# Substitutions in an antibody Fv modelled against a plant zinc finger protein

The starting design is an antibody Fv that sits across several strands and neighbouring loops of zinc finger CCCH domain-containing protein 48-like, from Pentapetalae. The target sequence may represent only one domain of that protein.

Target: MSVLCWDNYLLSCSLDQTIKVWASASTGAGEIEVIYTQNEDHGVLALKGMHDMEGKPILLCACNDDTVHLYELPTFVERGKIYSRREVLVLQVAPTHGLFFTGDGAGTLSVWKWSGESKQALL

Starting design: VH: QVQLVQSGAEVKKPGASVKVSCKASGYTLSYVVDHWVRQAPGQGLEWMGYIFPNFGTTEYNQKFKDRVTMTRDTSTSTVYMELSSLRSEDTAVYYCAREYMNSPGKEYWGQGTLVTVSS VL: DVVMTQSPLSLPVTLGQPASISCRSSQSVVDSKGNTQLHWFQQRPGQSPRRLIYKLSNRSSGVPDRFSGSGSGTDFTLKISRVEAEDVGVYYCSQDLDGLETFGGGTKVEIK

A model of the two together, with the target as the first chain:
């Protein structure tokens, strides 16, 4: 299980093929609950957040099938999917310009940039 | 069972603004999206946008983007749609609808709010 | 924007007989997981709309099994196997593939 605290979101991922969204009880007493579960087809290894060129929150979701899914939050509408030669071990986001980086188990480092037209990431 | 209760009918002059409320009864800690949909007399449905009350995140139909604002008050389980710079063609029944992200197909609609824009 | 085109605009029907409503999208509404983001709504006279069918063929809770949705590509159909008096109203298809929803123009179902 891995946890992401980013923007207004608290999320977790698991090899049980889920991504969970967490929220605190309305009282603010510190107890958190799962309020949504996104089911994936494969184990989820890592999560990272970024904003696209329009400022929309995007969740990067590295799965153990050598893919990275890109979801718009909070809807989980899929904005893109990246295929890697091996499991993506490292996800990193540049602070500007819609860039992010993937490092896989084969030692490949890739740079990705959001396309304006389809709002999909392109190498 | 959830009920969505909307504010009452309004009559406005061109150029004014209207703010319609939609209050949900029942559970407030749910992953939901609240849509606003309008229907002019004798016409079809027109999606205006949504708000996620948990996060305040909104998305608007481009047609209304410059004139619509959706907000929420989590303490009262109420969402609002405000439409500014009203014109006669904005005369319509305005609906709120709540869709439950964890329960596909589970959806509740408010009773509708008639907004009449006339000089 | 994805344009949703319905036909017919008006559908007079006989009680107890089948009815069929068509909807066409201007582009694919299938997501990367293979789910078709095509939905059907019913609005009875004087009432708020309600969702009948979600994701192509799934009936919402409380919707009778005489309603069914089907389709492939960009062509979709709502069928009512045996029309009842309570089925009078306007039916809308919609899509929300990108989170931005668009409705068809509606099909008015009336009893002959």
């Amino acid at each position: 299980m891995s946890v992401l605290c980013w923007d207004n979101y608290l999320l977790s991922c698991s090899l049980d093929q889920t991504i969970k969204v967490w929220a605190s009880a309305s009282t603010g007493a510190g107890e958190i609950e799962v309020i949504y579960t996104q089911n994936e087809d494969h184990g989820v290894l890592a999560l990272k957040g970024m904003h696209d060129m329009e400022g929309k929150p995007i969740l990067l979701c590295a799965c153990n099938d050598d893919t990275v899914h890109l979801y718009e939050l909070p809807t989980f509408v899929e904005r893109g999917k990246i295929y890697s030669r091996r499991e993506v071990l490292v996800l990193q986001v540049a602070p500007t310009h819609g860039l992010f980086f993937t490092g896989d188990g084969a030692g490949t480092l890739s740079v990705w940039k959001w396309s304006g037209e389809s709002k999909q990431a392109l190498l | 069972q959830v009920q969505l209760v909307q504010s009452g009918a309004e009559v406005k002059k061109p150029g004014a603004s209207v703010k319609v409320s939609c209050k949900a009864s029942g559970y407030t800690l749910s992953y939901v999206v609240d849509h606003w949909v309008r229907q002019a007399p004798g016409q079809g449905l027109e999606w205006m946008g949504y708000i996620f009350p948990n996060f305040g995140t909104t998305e608007y139909n481009q047609k209304f983007k410059d004139r619509v604002t959706m907000t929420r008050d989590t303490s009262t389980s109420t969402v609002y749609m405000e439409l500014s710079s009203l014109r006669s063609e904005d005369t319509a029944v305005y609906y709120c609808a709540r869709e439950y992200m964890n329960s596909p197909g589970k959806e509740y609609w408010g009773q509708g709010t008639l907004v009449t824009v006339s000089s | 924007d994805v344009v949703m085109t319905q036909s017919p605009l008006s559908l007079p029907v006989t009680l107890g007989q089948p009815a069929s409503i068509s909807c066409r999208s201007s582009q694919s509404v299938v997501d990367s997981k293979g789910n078709t983001q095509l939905h059907w709504f019913q609005q009875r006279p004087g009432q708020s709309p309600r969702r009948l069918i979600y994701k192509l063929s799934n009936r919402s809770s409380g919707v009778p099994d005489r309603f069914s949705g089907s389709g492939s590509g960009t062509d979709f159909t709502l069928k009512i196997s045996r029309v009842e008096a309570e089925d009078v109203g306007v039916y809308y298809c919609s899509q929300d593939l990108d989170g931005l929803e668009t409705f068809g123009g509606g099909t008015k179902v009336e009893i002959k």

Residues are numbered sequentially along each chain, without an antibody numbering scheme. Heavy-chain Tyr31, Phe52, Phe55 and Thr57 gather around target Pro74, while heavy-chain Met101 and Asn102 rest against target Tyr36. Salt bridges join heavy-chain Glu59 to target Lys56 and light-chain Lys33 to target Glu40.

All structures and outcomes here come from computational prediction, and none from an experiment. Each round alters the incumbent, the best design so far, and is judged against it.

## Round 1

With heavy-chain T57Y and E107A and light-chain G99F, the design is predicted to bind much more tightly and becomes the incumbent. Heavy-chain Tyr57 keeps threonine's contact with target Pro74 and reaches far enough to hydrogen-bond to Glu72. Light-chain Phe99 lies against target Thr75 and Val77, where glycine only grazed the valine. Heavy-chain position 107 makes no lasting contact in either form. The two rings plausibly supply the gain, although neither is tested alone.

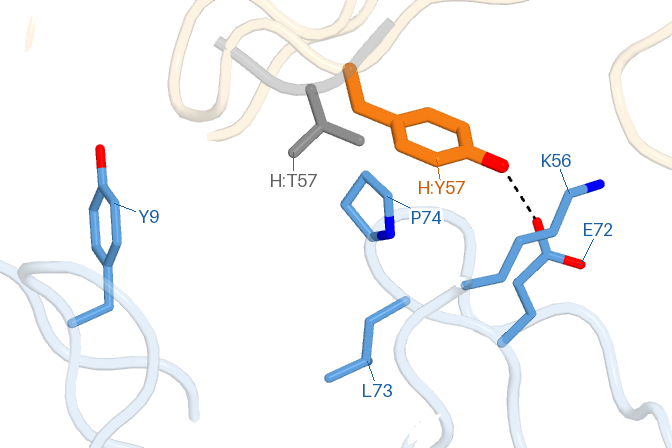
Heavy-chain T57Y, with the old side chain in gray, the new in orange, and target residues including Glu72 and Pro74 in blue. Here and below, any dashes link polar atoms that lie close in one sampled model; the discussion ignores those that don't recur across predictions.

## Round 2

Heavy-chain Y50L and light-chain S32E leave predicted binding about the same, and the incumbent stays. Heavy-chain Leu50 gives up only a marginal contact with target Thr75. Light-chain Glu32 loses serine's hydrogen bond to target Glu78 but still rests against it, suggesting that this bond is dispensable.

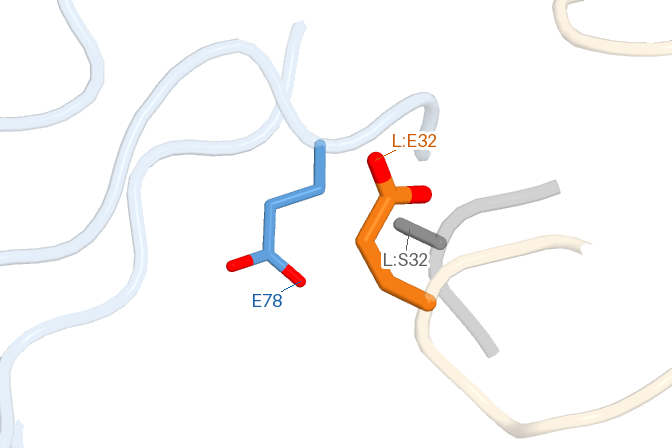
Light-chain S32E beside target Glu78.

## Round 3

Heavy-chain Y31F and light-chain K33D are predicted to weaken binding. Heavy-chain Phe31 preserves the ring's packing but lacks the hydroxyl that bonded to the backbone of target Pro74. In CDR-L1, Asp33 loses lysine's salt bridge to target Glu40 and hydrogen bond to Tyr71, and its negative charge is a poor match for the glutamate. Either substitution could be responsible.

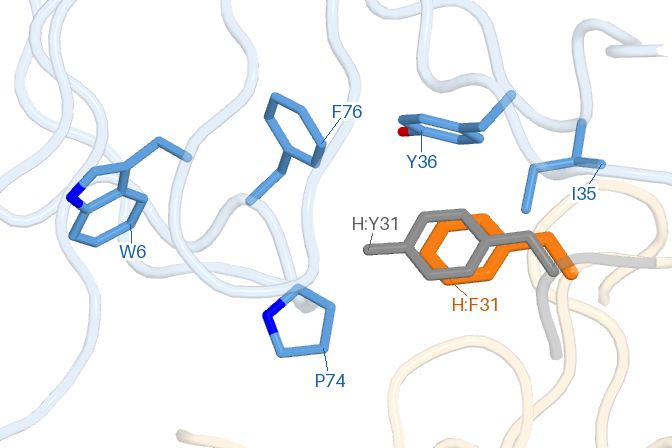
Heavy-chain Y31F among target Ile35, Tyr36 and Pro74.

## Round 4

Heavy-chain Y31P, M101F and N102S make the design far less likely to bind, by the model. No reliable placement emerges, so the new contacts cannot be read. All three original residues lay against target Tyr36, and replacing them together may remove too much support from one patch.

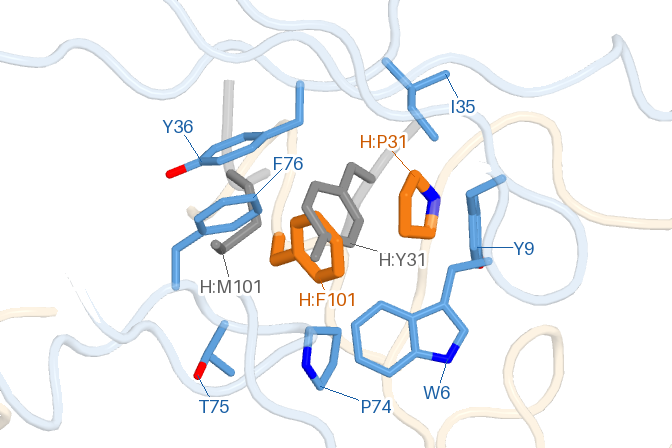
Heavy-chain Y31P and M101F, with target Ile35, Tyr36 and Pro74.

## Round 5

After heavy-chain N54L and light-chain S32G and D98I, the modelled interface is essentially as good as before, and the incumbent is retained. Heavy-chain position 54 loses a backbone hydrogen bond to target Tyr9. Light-chain Gly32 cannot hydrogen-bond through a side chain to target Glu78, and light-chain Ile98 trades packing on target Val77 for a brush with Arg79. These contacts appear to be secondary.

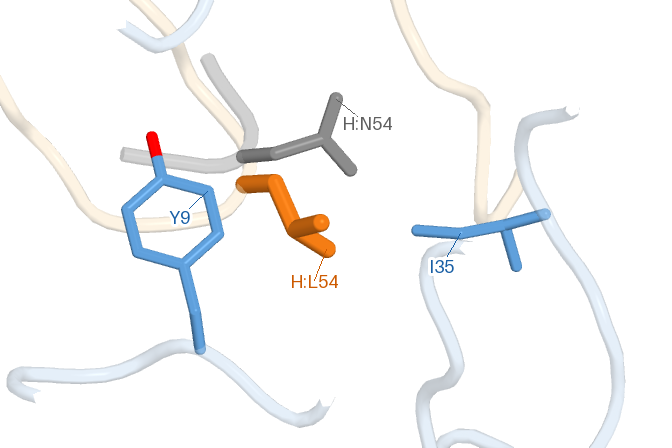
Heavy-chain N54L near target Tyr9 and Ile35.

## Round 6

The combination of heavy-chain L29D and F52Y with light-chain D98S is predicted to destabilize the complex. Heavy-chain Asp29 meets target Ser26, abandoning leucine's light contacts around Ala25 and Ile35, a mostly nonpolar surface ill suited to a carboxylate. Heavy-chain Tyr52 packs on target Pro74 and Thr75 as phenylalanine did. Light-chain Ser98 leaves target Val77, and its neighbour Phe99 slips off target Thr75. The cost may be shared.

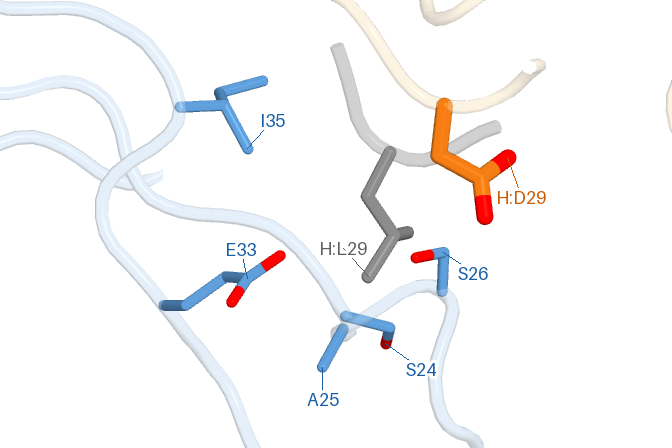
Heavy-chain L29D with target Ala25, Ser26 and Ile35.

## Round 7

With heavy-chain Y50R and Y57L and light-chain K33T, the modelled interface deteriorates sharply. Heavy-chain Arg50 remains marginal, like the tyrosine before it. Heavy-chain Leu57 still covers target Pro74 but cannot hydrogen-bond to Glu72, and light-chain Thr33 no longer reaches target Glu40 or Tyr71. The salt bridge from heavy-chain Glu59 to target Lys56 also disappears. These accumulated polar losses probably explain the decline.

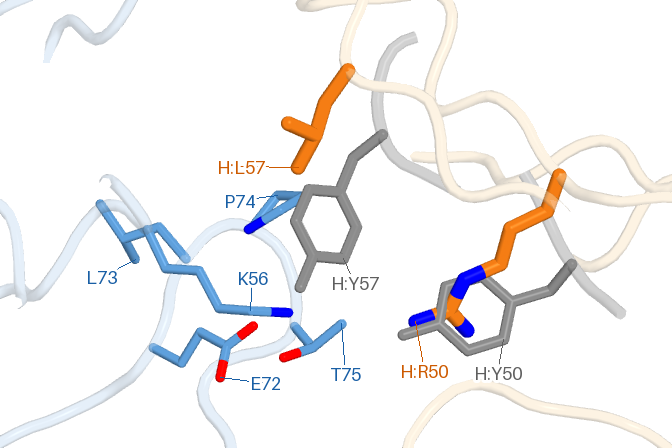
Heavy-chain Y57L and Y50R near target Lys56, Glu72, Pro74 and Thr75.

## Round 8

A design carrying heavy-chain F52W, Y57R and N102R is predicted to bind more weakly. In CDR-H2, Trp52 retains the contacts with target Pro74 and Thr75. Its neighbour Arg57 forms a salt bridge to target Glu72 and a hydrogen bond to the Leu73 backbone, but approaches the similarly charged Lys56. In CDR-H3, Arg102 moves to target Ile35, surrendering asparagine's packing on Tyr36 and bond to the Thr37 backbone. That loss is one possible cause.

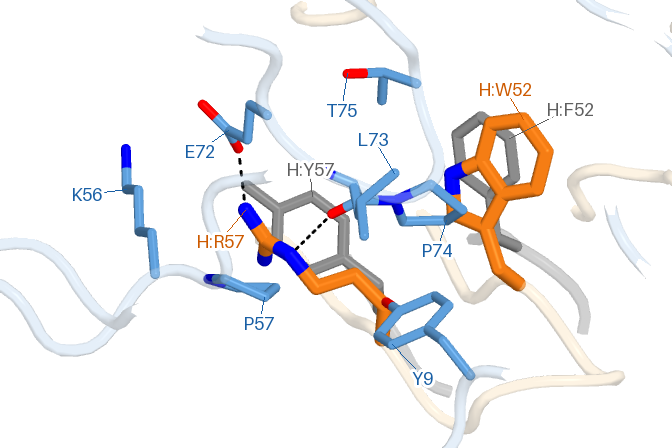
Heavy-chain Y57R and F52W with target Lys56, Glu72, Leu73 and Pro74.

## Round 9

Pairing heavy-chain Y57K with light-chain K33W is predicted to weaken binding greatly. Heavy-chain Lys57 pairs with target Glu72, again placing a positive charge near Lys56. Light-chain Trp33 spreads over target Gln38, Glu40 and Tyr71 without either of lysine's polar bonds. Added bulk seems a poor replacement for complementary charge here, although both substitutions may contribute.

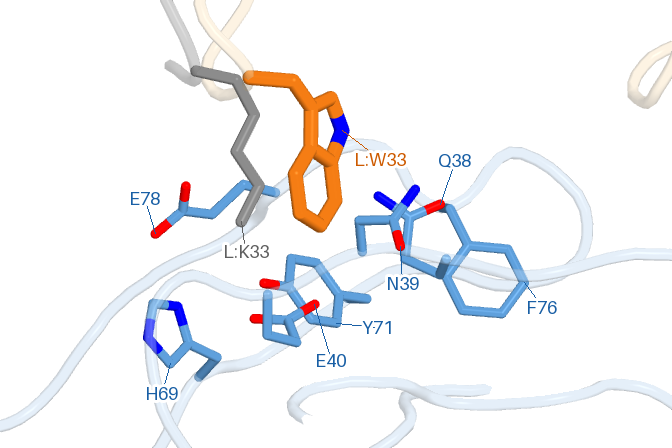
Light-chain K33W against target Gln38, Glu40 and Tyr71.

## Round 10

The model rates binding as less likely after heavy-chain Y31W, N54S and F55P. Heavy-chain Trp31 extends its packing to target Val21 and Phe76 but loses the hydrogen bond to the Pro74 backbone. In CDR-H2, Ser54 adds a hydrogen bond to target Tyr9, while Pro55 stays near Trp6 and Tyr9 but no longer reaches Pro74. The new contacts apparently fail to offset a looser hold on that target proline.

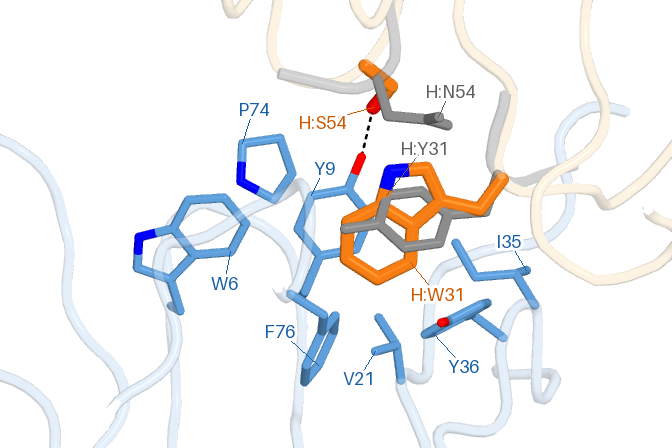
Heavy-chain Y31W and N54S with target Tyr9, Val21, Pro74 and Phe76.

## Round 11

Light-chain D98M and F99H are predicted to destabilize the complex severely. Light-chain Met98 loses aspartate's contact with target Val77. Light-chain His99 keeps both of phenylalanine's partners, target Thr75 and Val77, and adds a hydrogen bond to the threonine. The contacts alone do not account for so large a decline; a smaller, more polar ring may cover the valine less well.

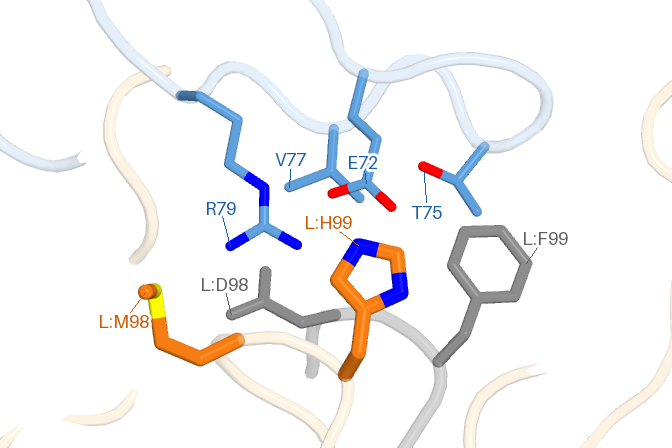
Light-chain F99H and D98M near target Thr75 and Val77.

## Round 12

Heavy-chain F55L and N102V yield a design predicted to bind far more weakly. Heavy-chain Leu55 retains target Trp6 and Tyr9 but exchanges Pro74 for Pro57. Heavy-chain Val102 still meets target Tyr36, yet has no amide to bond to the Thr37 backbone. The Fv shifts, also breaking the bond from heavy-chain Tyr57 to target Glu72, which suggests that one or both original residues help to position it.

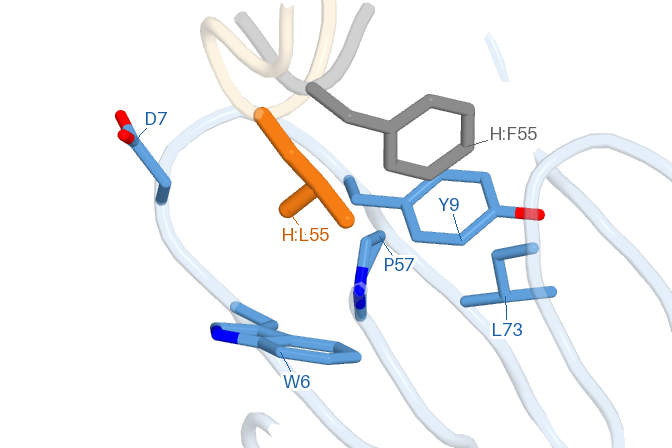
Heavy-chain F55L near target Trp6, Tyr9 and Pro57, with the old binder superposed on the new pose.

## Round 13

When heavy-chain E59Q accompanies light-chain D98W and F99I, the modelled interface deteriorates greatly. Neutral Gln59 in the heavy chain relieves a possible repulsion from target Glu72 but forfeits the salt bridge to Lys56. Light-chain Trp98 lies along target Val77, Glu78 and Arg79, whereas light-chain Ile99 loses phenylalanine's hold on target Thr75 and Val77. The missing ring and salt bridge are both plausible causes.

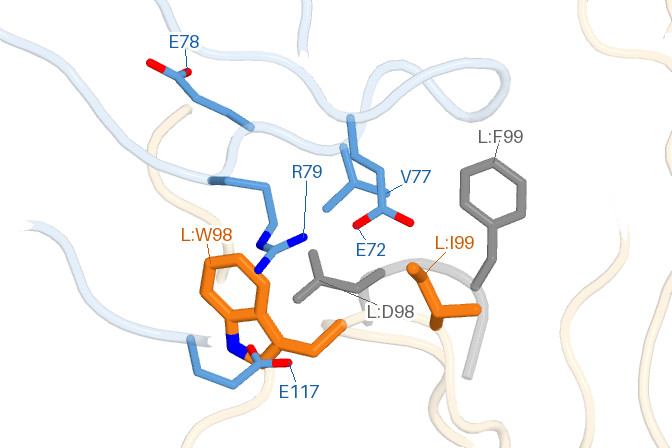
Light-chain D98W and F99I near target Val77, Glu78 and Arg79, with the old binder superposed on the new pose.

## Round 14

Heavy-chain F55M and Y57R make no appreciable difference to predicted binding, so the incumbent stands. Flexible, nonpolar Met55 in the heavy chain reproduces phenylalanine's contacts with target Trp6, Tyr9 and Pro74. Heavy-chain Arg57 engages target Glu72, Leu73 and Pro74, perhaps offsetting its proximity to Lys56. Its tolerance here points toward the other substitutions as the problem in round 8.

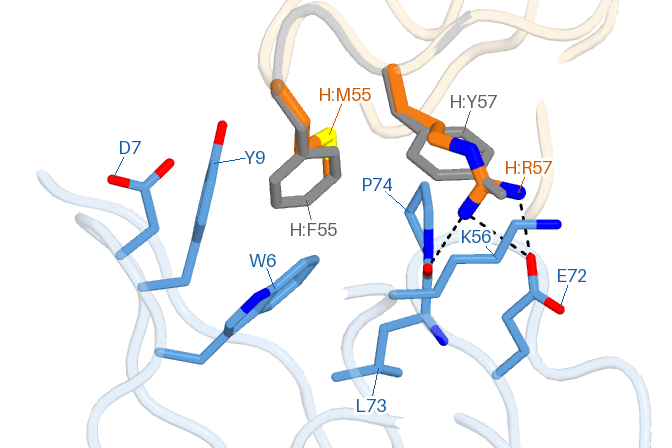
Heavy-chain Y57R and F55M with target Tyr9, Lys56, Glu72 and Pro74.

## Round 15

Heavy-chain Y27F and F55Y are predicted to strengthen binding, and this design becomes the incumbent. Heavy-chain Phe27 brushes target Ala25, where tyrosine had no lasting contact, and nearby heavy-chain Leu29 settles against target Ala23. Heavy-chain Tyr55 keeps target Tyr9 and Pro74 while exchanging Trp6 for Asn8, a polar neighbour that may suit its hydroxyl. Closer packing in either loop could explain the gain.

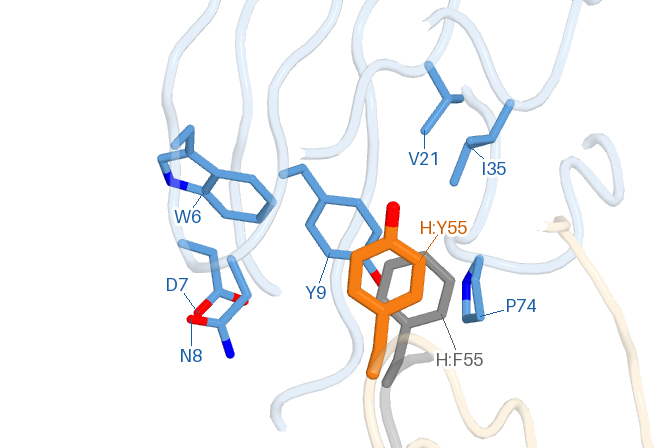
Heavy-chain F55Y among target Trp6, Asn8, Tyr9 and Pro74.

## Round 16

With heavy-chain N54R and light-chain F99G, the Fv is less likely to bind, by the model, and neither substitution is kept. Heavy-chain Arg54 goes beyond asparagine's faint contact with target Ile35, packing there and bonding to the Ser24 backbone. However, heavy-chain Leu29 withdraws from target Ala23, Ala25 and Ile35, and light-chain Gly99 leaves target Thr75 and Val77 without their ring. The lost packing probably outweighs the new bond.

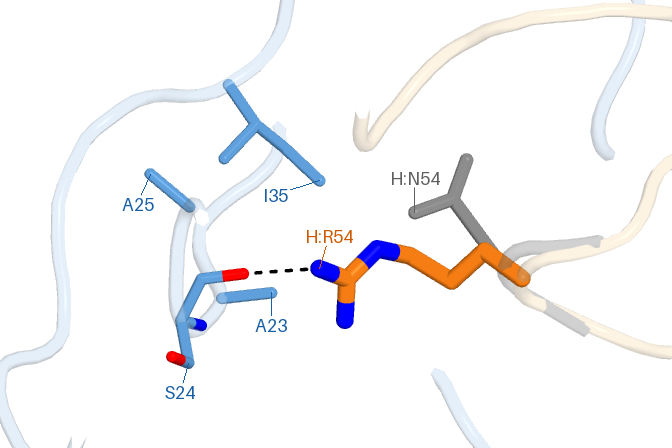
Heavy-chain N54R beside target Ser24 and Ile35.

## The resulting design and the target's preferences

The best design comes from round 15 and carries heavy-chain Y27F, F55Y, T57Y and E107A with light-chain G99F. It is predicted to bind much more tightly than the starting Fv, with a confidently modelled interface.

Final design: VH: QVQLVQSGAEVKKPGASVKVSCKASGFTLSYVVDHWVRQAPGQGLEWMGYIFPNYGYTEYNQKFKDRVTMTRDTSTSTVYMELSSLRSEDTAVYYCAREYMNSPGKAYWGQGTLVTVSS VL: DVVMTQSPLSLPVTLGQPASISCRSSQSVVDSKGNTQLHWFQQRPGQSPRRLIYKLSNRSSGVPDRFSGSGSGTDFTLKISRVEAEDVGVYYCSQDLDFLETFGGGTKVEIK

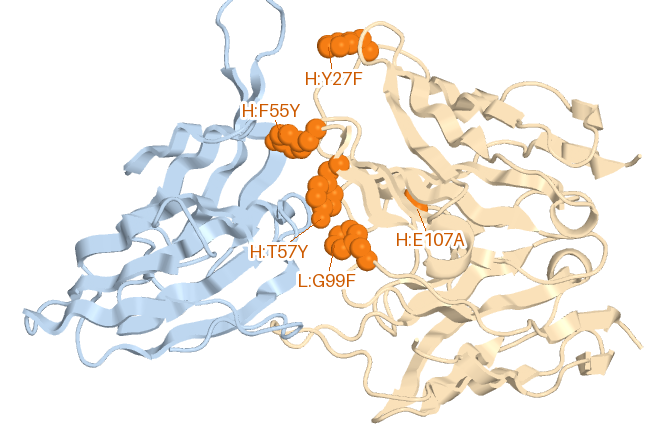
The final complex, with the target in pale blue, the binder in pale orange and side chains that differ from the start as orange spheres.

Because substitutions always come in groups, preferences at single positions are inferences. The predictions favor an aromatic enclosure of target Pro74, built from heavy-chain Tyr31, Phe52, Tyr55 and Tyr57. Tyrosine at position 31 also bonds to that proline's backbone. Position 55 appears to need enough reach to span target Tyr9 and Pro74, which methionine has too. Position 57 suits a long hydrogen-bond donor for target Glu72, with arginine a possible alternative to tyrosine.

Around this core, the predictions favor light-chain Phe99 over target Thr75 and Val77, nonpolar heavy-chain Leu29 beside target Ala23 and Ile35, and heavy-chain Asn102 bonded to the target backbone at Ile35 and Thr37. They also favor keeping the salt bridges from light-chain Lys33 to target Glu40 and heavy-chain Glu59 to target Lys56. Light-chain position 32 and heavy-chain positions 50 and 54 tolerate some change. The modelled results argue against replacing heavy-chain Tyr31 or Asn102 or light-chain Lys33 or Phe99, and against trading a well-placed polar bond for bulk alone.